User: The target is an N-acetyltransferase from a Rhodospirillaceae bacterium.

Target sequence: MDDTTIRVINDDTVVIANDNTTIGYATFEKASGTLSYIFVNPAFRRRGYGARLLAASEKEAKKPLKPAEPISPLGRKFFSIIAKV

Starting nanobody: QVQLQESGGGLVQAGGSLRLSCAASEHDSSTFYMGWFRQAPGKEREFVAAIDTRVSLPYYADSVKGRFTISRDNAKRTQYLQMSSLKPEDTAVYYCAALASLNLSRSPGDWDYWGQGTQVTVSS

The two are predicted to dock like this:
Amino acid sequence: MDDTTIRVINDDTVVIANDNTTIGYATFEKASGTLSYIFVNPAFRRRGYGARLLAASEKEAKKPLKPAEPISPLGRKFFSIIAKV
Amino acid sequence: QVQLQESGGGLVQAGGSLRLSCAASEHDSSTFYMGWFRQAPGKEREFVAAIDTRVSLPYYADSVKGRFTISRDNAKRTQYLQMSSLKPEDTAVYYCAALASLNLSRSPGDWDYWGQGTQVTVSS
Repeated sequence: MDDTTIRVINDDTVVIANDNTTIGYATFEKASGTLSYIFVNPAFRRRGYGARLLAASEKEAKKPLKPAEPISPLGRKFFSIIAKV
Repeated sequence: QVQLQESGGGLVQAGGSLRLSCAASEHDSSTFYMGWFRQAPGKEREFVAAIDTRVSLPYYADSVKGRFTISRDNAKRTQYLQMSSLKPEDTAVYYCAALASLNLSRSPGDWDYWGQGTQVTVSS
């Protein structure tokens, strides 16, 4: 938990990992302002990592992000809980 | 079933460099990590490096950080271990491995597929 890092890869991907494993990642399209995909390892869900991935993606994109279509059932639940857009 | 084949081992002087390759016969969509282990004579097989196949995020043993770089060419189903600043302590048989788990493990007993190994010998 305290050893997590956030990295940006290829200007379109944000990854959260600890020293031992990948926790989750998100991909986004800066031009369109969309979050294309988000994944959190099931073992790490409901601990705020999804919100951290979105926030880091929006920081890198320098704008709010909305879900791309089609959105997964987990993505719909994620956005309904934390995102107001 | 995934079959792994290492190549690129050999004899190298201390301080030198060597690049290992590992080709997979087929990509299993449930293989979330590819990695390298090594085994020196009289020692247990130990973790060297791994790469998350989905985001190409590398993980390293402390003993190789800054000297070794793992990378992957997804189109060729091939991963690479670039070894630099080699030391006699790096002498070992290097094994390519694949892990069908979302949680990376550094224990060799948790890994699902293994190559045959390639010898790396570092002379002083």

All structures and outcomes here are computed predictions, and none has been checked by experiment.

Numbering sequentially along each chain, what does the nanobody swap p.Arg54Tyr do?

Advisor: It is predicted to diminish binding sharply. In the starting design, Arg54 in CDR2 lies against the target's Tyr25 and Phe39. A rigid ring may fit there less well than arginine's flexible chain, but the variant has no reliable pose to confirm this.

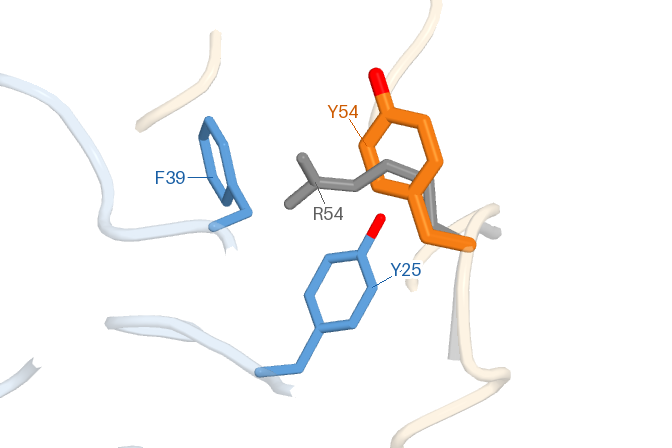
p.Arg54Tyr laid onto the starting pose near Tyr25 and Phe39, with the old side chain gray, the new one orange and target residues blue. Throughout, dashed lines are the polar contacts of just the one model drawn; the text follows the consensus of the predictions, so the two can differ.

User: What about p.Asp52Ser, p.Arg54Lys and p.Leu57Met together in CDR2?

Advisor: The trio is predicted to diminish binding. Originally, the binder's Asp52 hydrogen-bonds to target Thr22, Arg54 meets the two target rings, and Leu57 rests on target Arg7. The new pose is uncertain, and no single swap can be blamed.

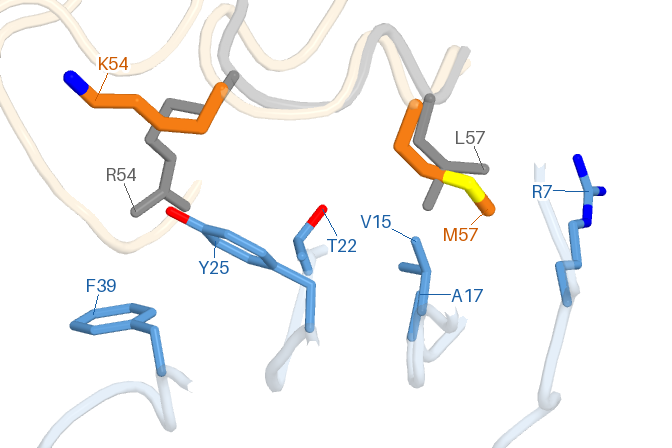
p.Leu57Met and p.Arg54Lys, with target Arg7, Thr22, Tyr25 and Phe39.

User: And p.Leu57Tyr alone?

Advisor: This swap is predicted to boost binding, and the variant becomes the current lead. Leucine reaches only target Arg7, whereas tyrosine also covers target Val15 and Ala17. The binder's Tyr59 gains contact with Ala17 too. The broad ring probably buries more of this partly nonpolar strand surface.

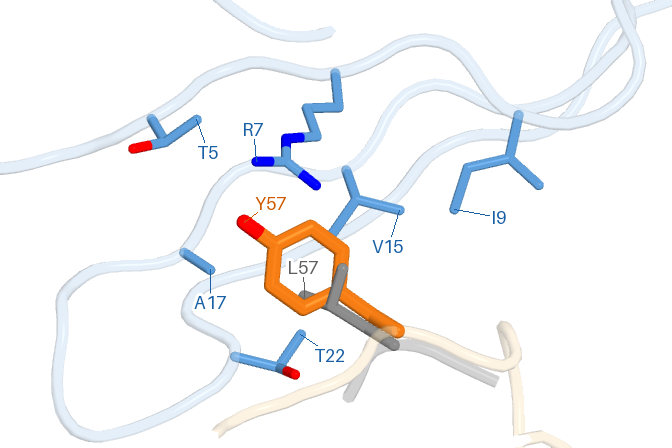
p.Leu57Tyr, with target Arg7, Val15 and Ala17.

User: Suppose p.Tyr57Leu is combined with p.Leu102Gly and p.Asn103Gly in CDR3?

Advisor: That combination is predicted to diminish binding greatly. Besides the ring at 57, it removes the binder's Leu102 side chain from target Phe39 and Pro42, and Asn103, which hydrogen-bonds to target Asn41. Two glycines could also loosen the loop, but no dependable pose emerges and the effects cannot be separated.

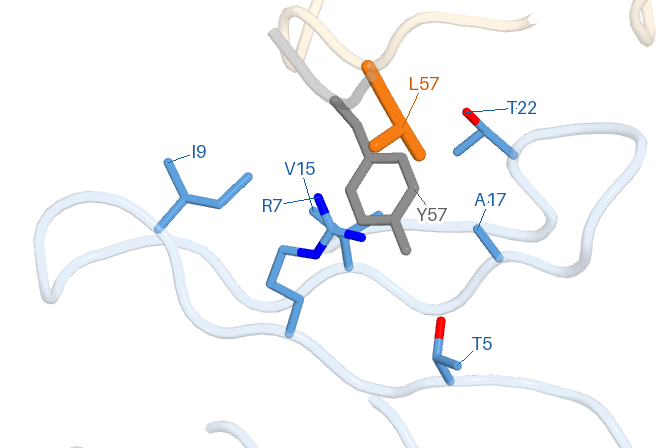
p.Tyr57Leu, with target Arg7, Val15 and Ala17.

User: How does p.Arg106Leu fare?

Advisor: Compared with the current lead, it is predicted to diminish binding. Arg106 in CDR3 hydrogen-bonds to the backbone of target Asp19, which a leucine side chain cannot do. That is a plausible cause, though the variant's placement is unclear.

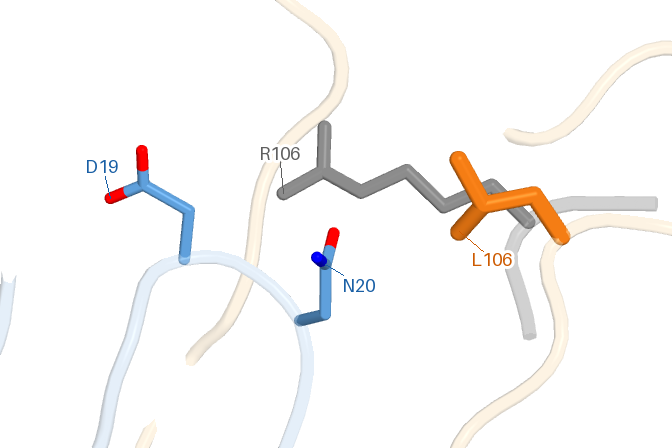
p.Arg106Leu, with target Asp19 and Asn20.

User: And p.Arg106Trp?

Advisor: Tryptophan is also predicted to diminish binding. It only grazes target Asp19 and Asn20, and the backbone hydrogen bond is gone. This polar, acidic loop seems to suit a long, positively charged donor better than hydrophobic bulk.

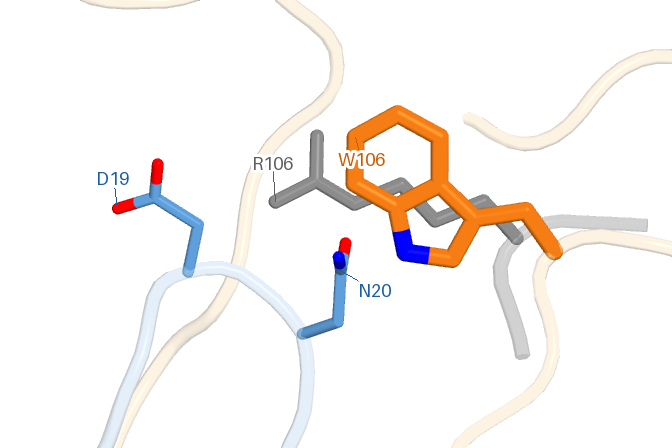
p.Arg106Trp, with target Asp19 and Asn20.

User: What happens with p.Asn103Thr?

Advisor: It is predicted to boost binding and joins Tyr57 in the current lead. Threonine keeps the hydrogen bond to target Asn41 and adds packing against target Thr21, as suits a side chain with both a hydroxyl and a methyl. That apparently outweighs a lost hydrogen bond between the binder's Leu102 backbone and target Thr21.

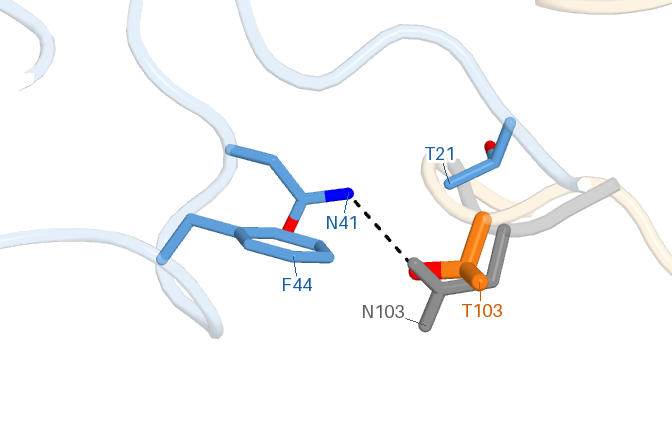
p.Asn103Thr, with target Thr21, Asn41 and Phe44.

User: What does p.Arg54Gln do?

Advisor: Glutamine is predicted to diminish binding substantially. It still lies against target Tyr25 and even hydrogen-bonds to it, while the binder's Arg106 gains a bond to target Asn20. However, Tyr33 in CDR1 loses hydrogen bonds to target Thr21 and Thr22, and the binder's Leu104 stops packing against Thr21. The cost may therefore arise elsewhere in the interface.

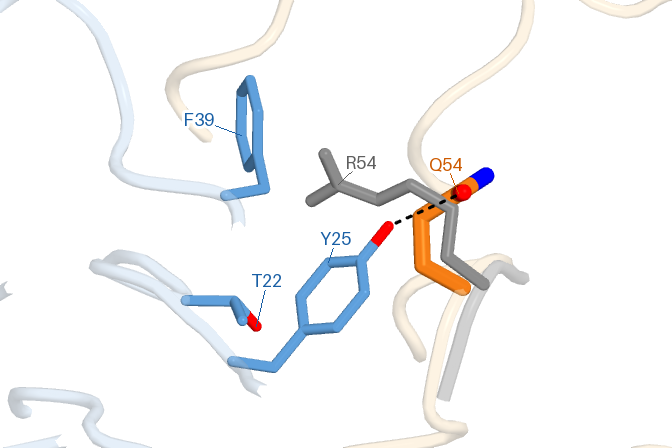
p.Arg54Gln, with target Thr22, Tyr25 and Phe39.

User: How about p.Ala100Arg in CDR3?

Advisor: This one is predicted to boost binding, so the current lead takes on Arg100. Neither alanine nor arginine touches the target consistently here, and the contacts do not explain the gain.

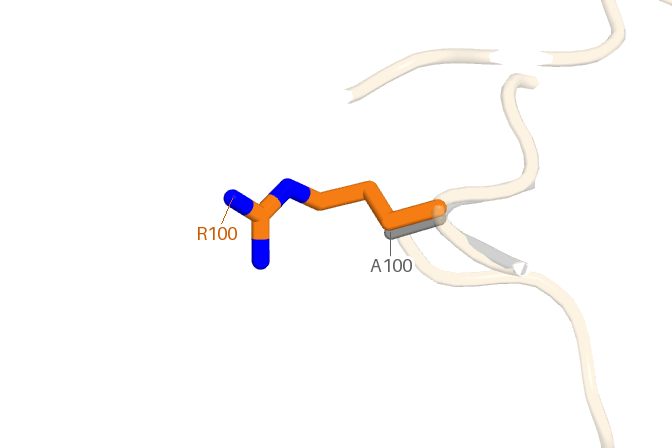
p.Ala100Arg, with no target residue close enough to draw.

User: And p.Pro108Ala?

Advisor: Binding is predicted to stay about the same, so the swap is not kept. Neither residue at this CDR3 position makes lasting target contact, and proline's rigidity appears dispensable.

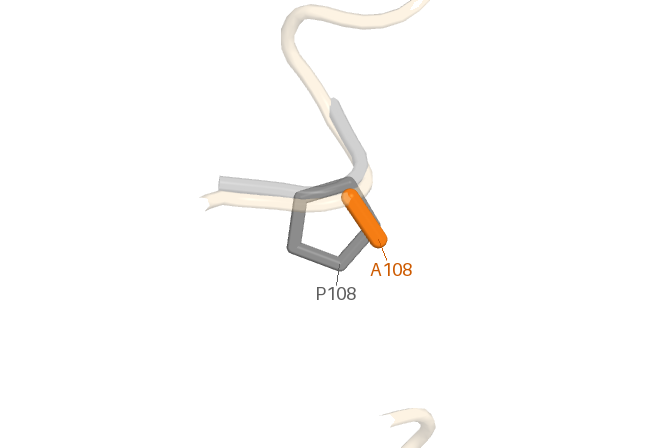
p.Pro108Ala, with no target residue in range.

User: What about p.Thr53Val?

Advisor: Predicted binding is essentially unchanged, and the current lead stands. This CDR2 swap trades a hydroxyl for a methyl, with neither side chain settling against the target.

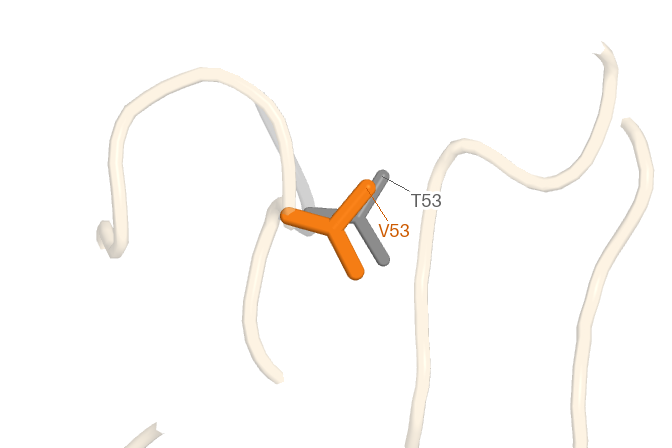
p.Thr53Val, with no target residue near enough to show.

User: What is the effect of p.Ser107Asp?

Advisor: No real change in binding is predicted, so serine stays. The swap adds a negative charge to CDR3, but neither residue engages the target steadily.

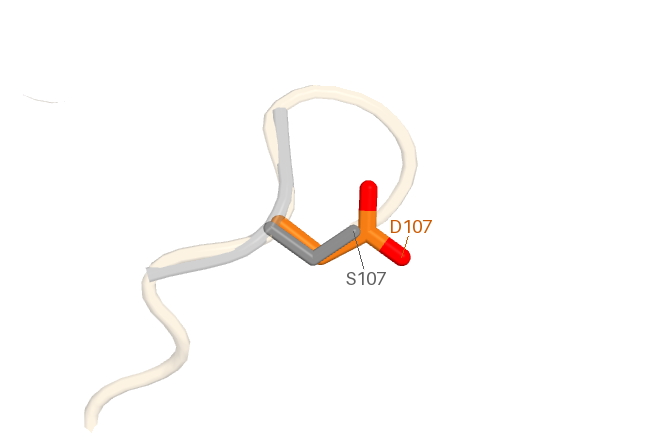
p.Ser107Asp, with no target residue within drawing distance.

User: What if p.Thr53Val, p.Leu104Asn and p.Pro108Ala come together?

Advisor: Together they are predicted to boost binding, and all three enter the current lead. Like leucine, the binder's Asn104 packs against target Thr21 and bonds to it through the backbone. It replaces packing on target Asn20 with a hydrogen bond to that residue's backbone, and the binder's Arg106 gains a bond to Asn20 too. An amide plausibly suits this polar loop. The other two swaps remain out of contact and are neutral singly, but Asn104 is not tested alone, so the gain belongs to the set.

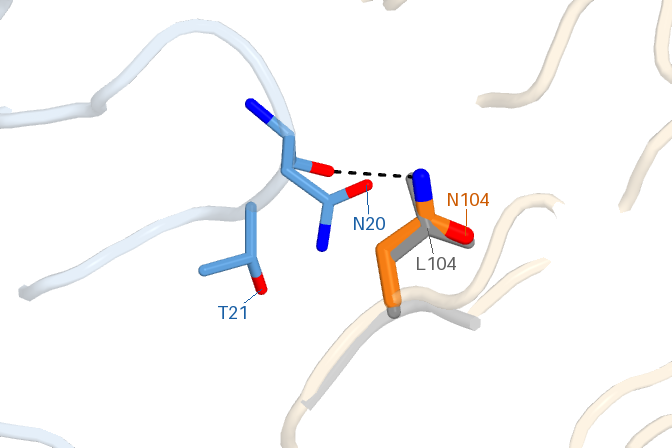
p.Leu104Asn, with target Asn20 and Thr21.

User: How does p.Arg54Leu compare?

Advisor: It is predicted to diminish binding. Leucine keeps the packing on target Tyr25 and Phe39, and the binder's Asp52 and Asn104 gain packing on target Thr22 and Asn20, respectively. Yet the binder's Thr103 slips off target Thr21, and its Tyr33 loses hydrogen bonds to Thr21 and Thr22, as with glutamine. Arginine may help hold the nanobody where those bonds can form.

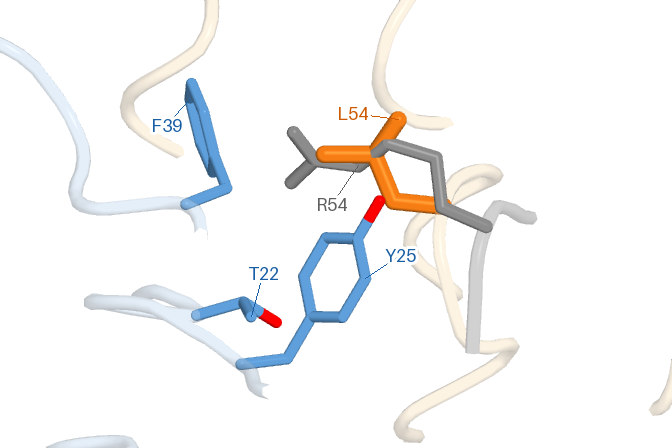
p.Arg54Leu, with target Thr22, Tyr25 and Phe39.

User: And p.Leu102Gly by itself?

Advisor: Removing that side chain is predicted to diminish binding. The backbone hydrogen bond to target Asn41 survives, but packing on target Phe39 and Pro42 disappears, and the binder's Arg54 also loses Phe39. Leucine's cover of this hydrophobic patch seems to matter.

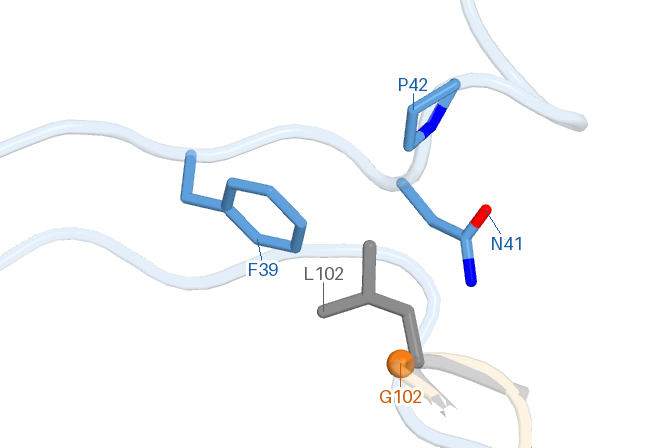
p.Leu102Gly, with target Phe39, Asn41 and Pro42.

User: What about p.Tyr57Leu, p.Thr103Ile and p.Asn104Leu together?

Advisor: This variant is predicted to diminish binding severely. The binder's Leu57 retains only target Arg7, and its Tyr59 loses target Ala17. Ile103 packs against target Asn41 and Phe44, giving up the Asn41 hydrogen bond and the Thr21 contact. Leu104 keeps its hold on target Thr21, but both it and the binder's Arg106 lack the bonds to target Asn20. Lost coverage and polar pairing probably add up, though each swap's share is unknown.

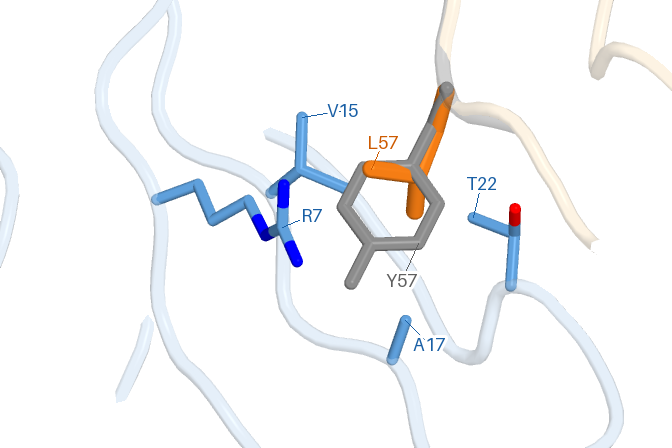
p.Tyr57Leu, with the old binder laid onto the new pose near target Arg7, Val15 and Ala17.

User: Which design is best overall, and what does this target want?

Advisor: The best carries p.Thr53Val, p.Leu57Tyr, p.Ala100Arg, p.Asn103Thr, p.Leu104Asn and p.Pro108Ala. It is predicted to bind far better than the start, with a confidently modelled interface.

Final nanobody: QVQLQESGGGLVQAGGSLRLSCAASEHDSSTFYMGWFRQAPGKEREFVAAIDVRVSYPYYADSVKGRFTISRDNAKRTQYLQMSSLKPEDTAVYYCAALRSLTNSRSAGDWDYWGQGTQVTVSS

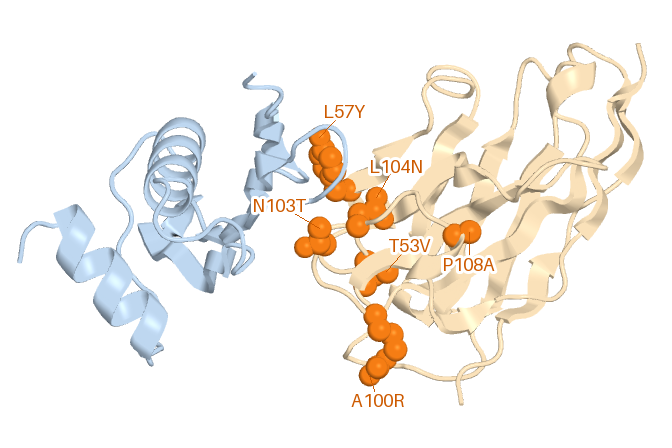
The whole final complex, with the target pale blue, the binder pale orange and side chains that differ from the start as orange spheres.

The predictions favor hydrogen bonding along the target's loop from Asp19 to Thr22, with packing on either side. The binder's Tyr33, Asp52 and Tyr59 anchor target Thr21 and Thr22, although none is swapped alone. In CDR3, a small hydroxyl-bearing threonine at 103 bridges target Thr21 and Asn41, while Asn104 and Arg106 supply polar partners for target Asn20 and Asp19.

For packing, they favor an aromatic ring at binder position 57 over target Arg7, Val15 and Ala17, and a hydrophobic leucine at 102 over target Phe39 and Pro42. Arginine is preferred at 54, against target Tyr25 and Phe39, and at 100 for reasons the contacts leave open. Positions 53, 107 and 108 tolerate the swaps tried.

The predictions argue against replacing the binder's Arg54, putting hydrophobic residues at 106, stripping 102 to glycine, or accepting a new local contact at the expense of the hydrogen bonds to target Thr21 and Thr22.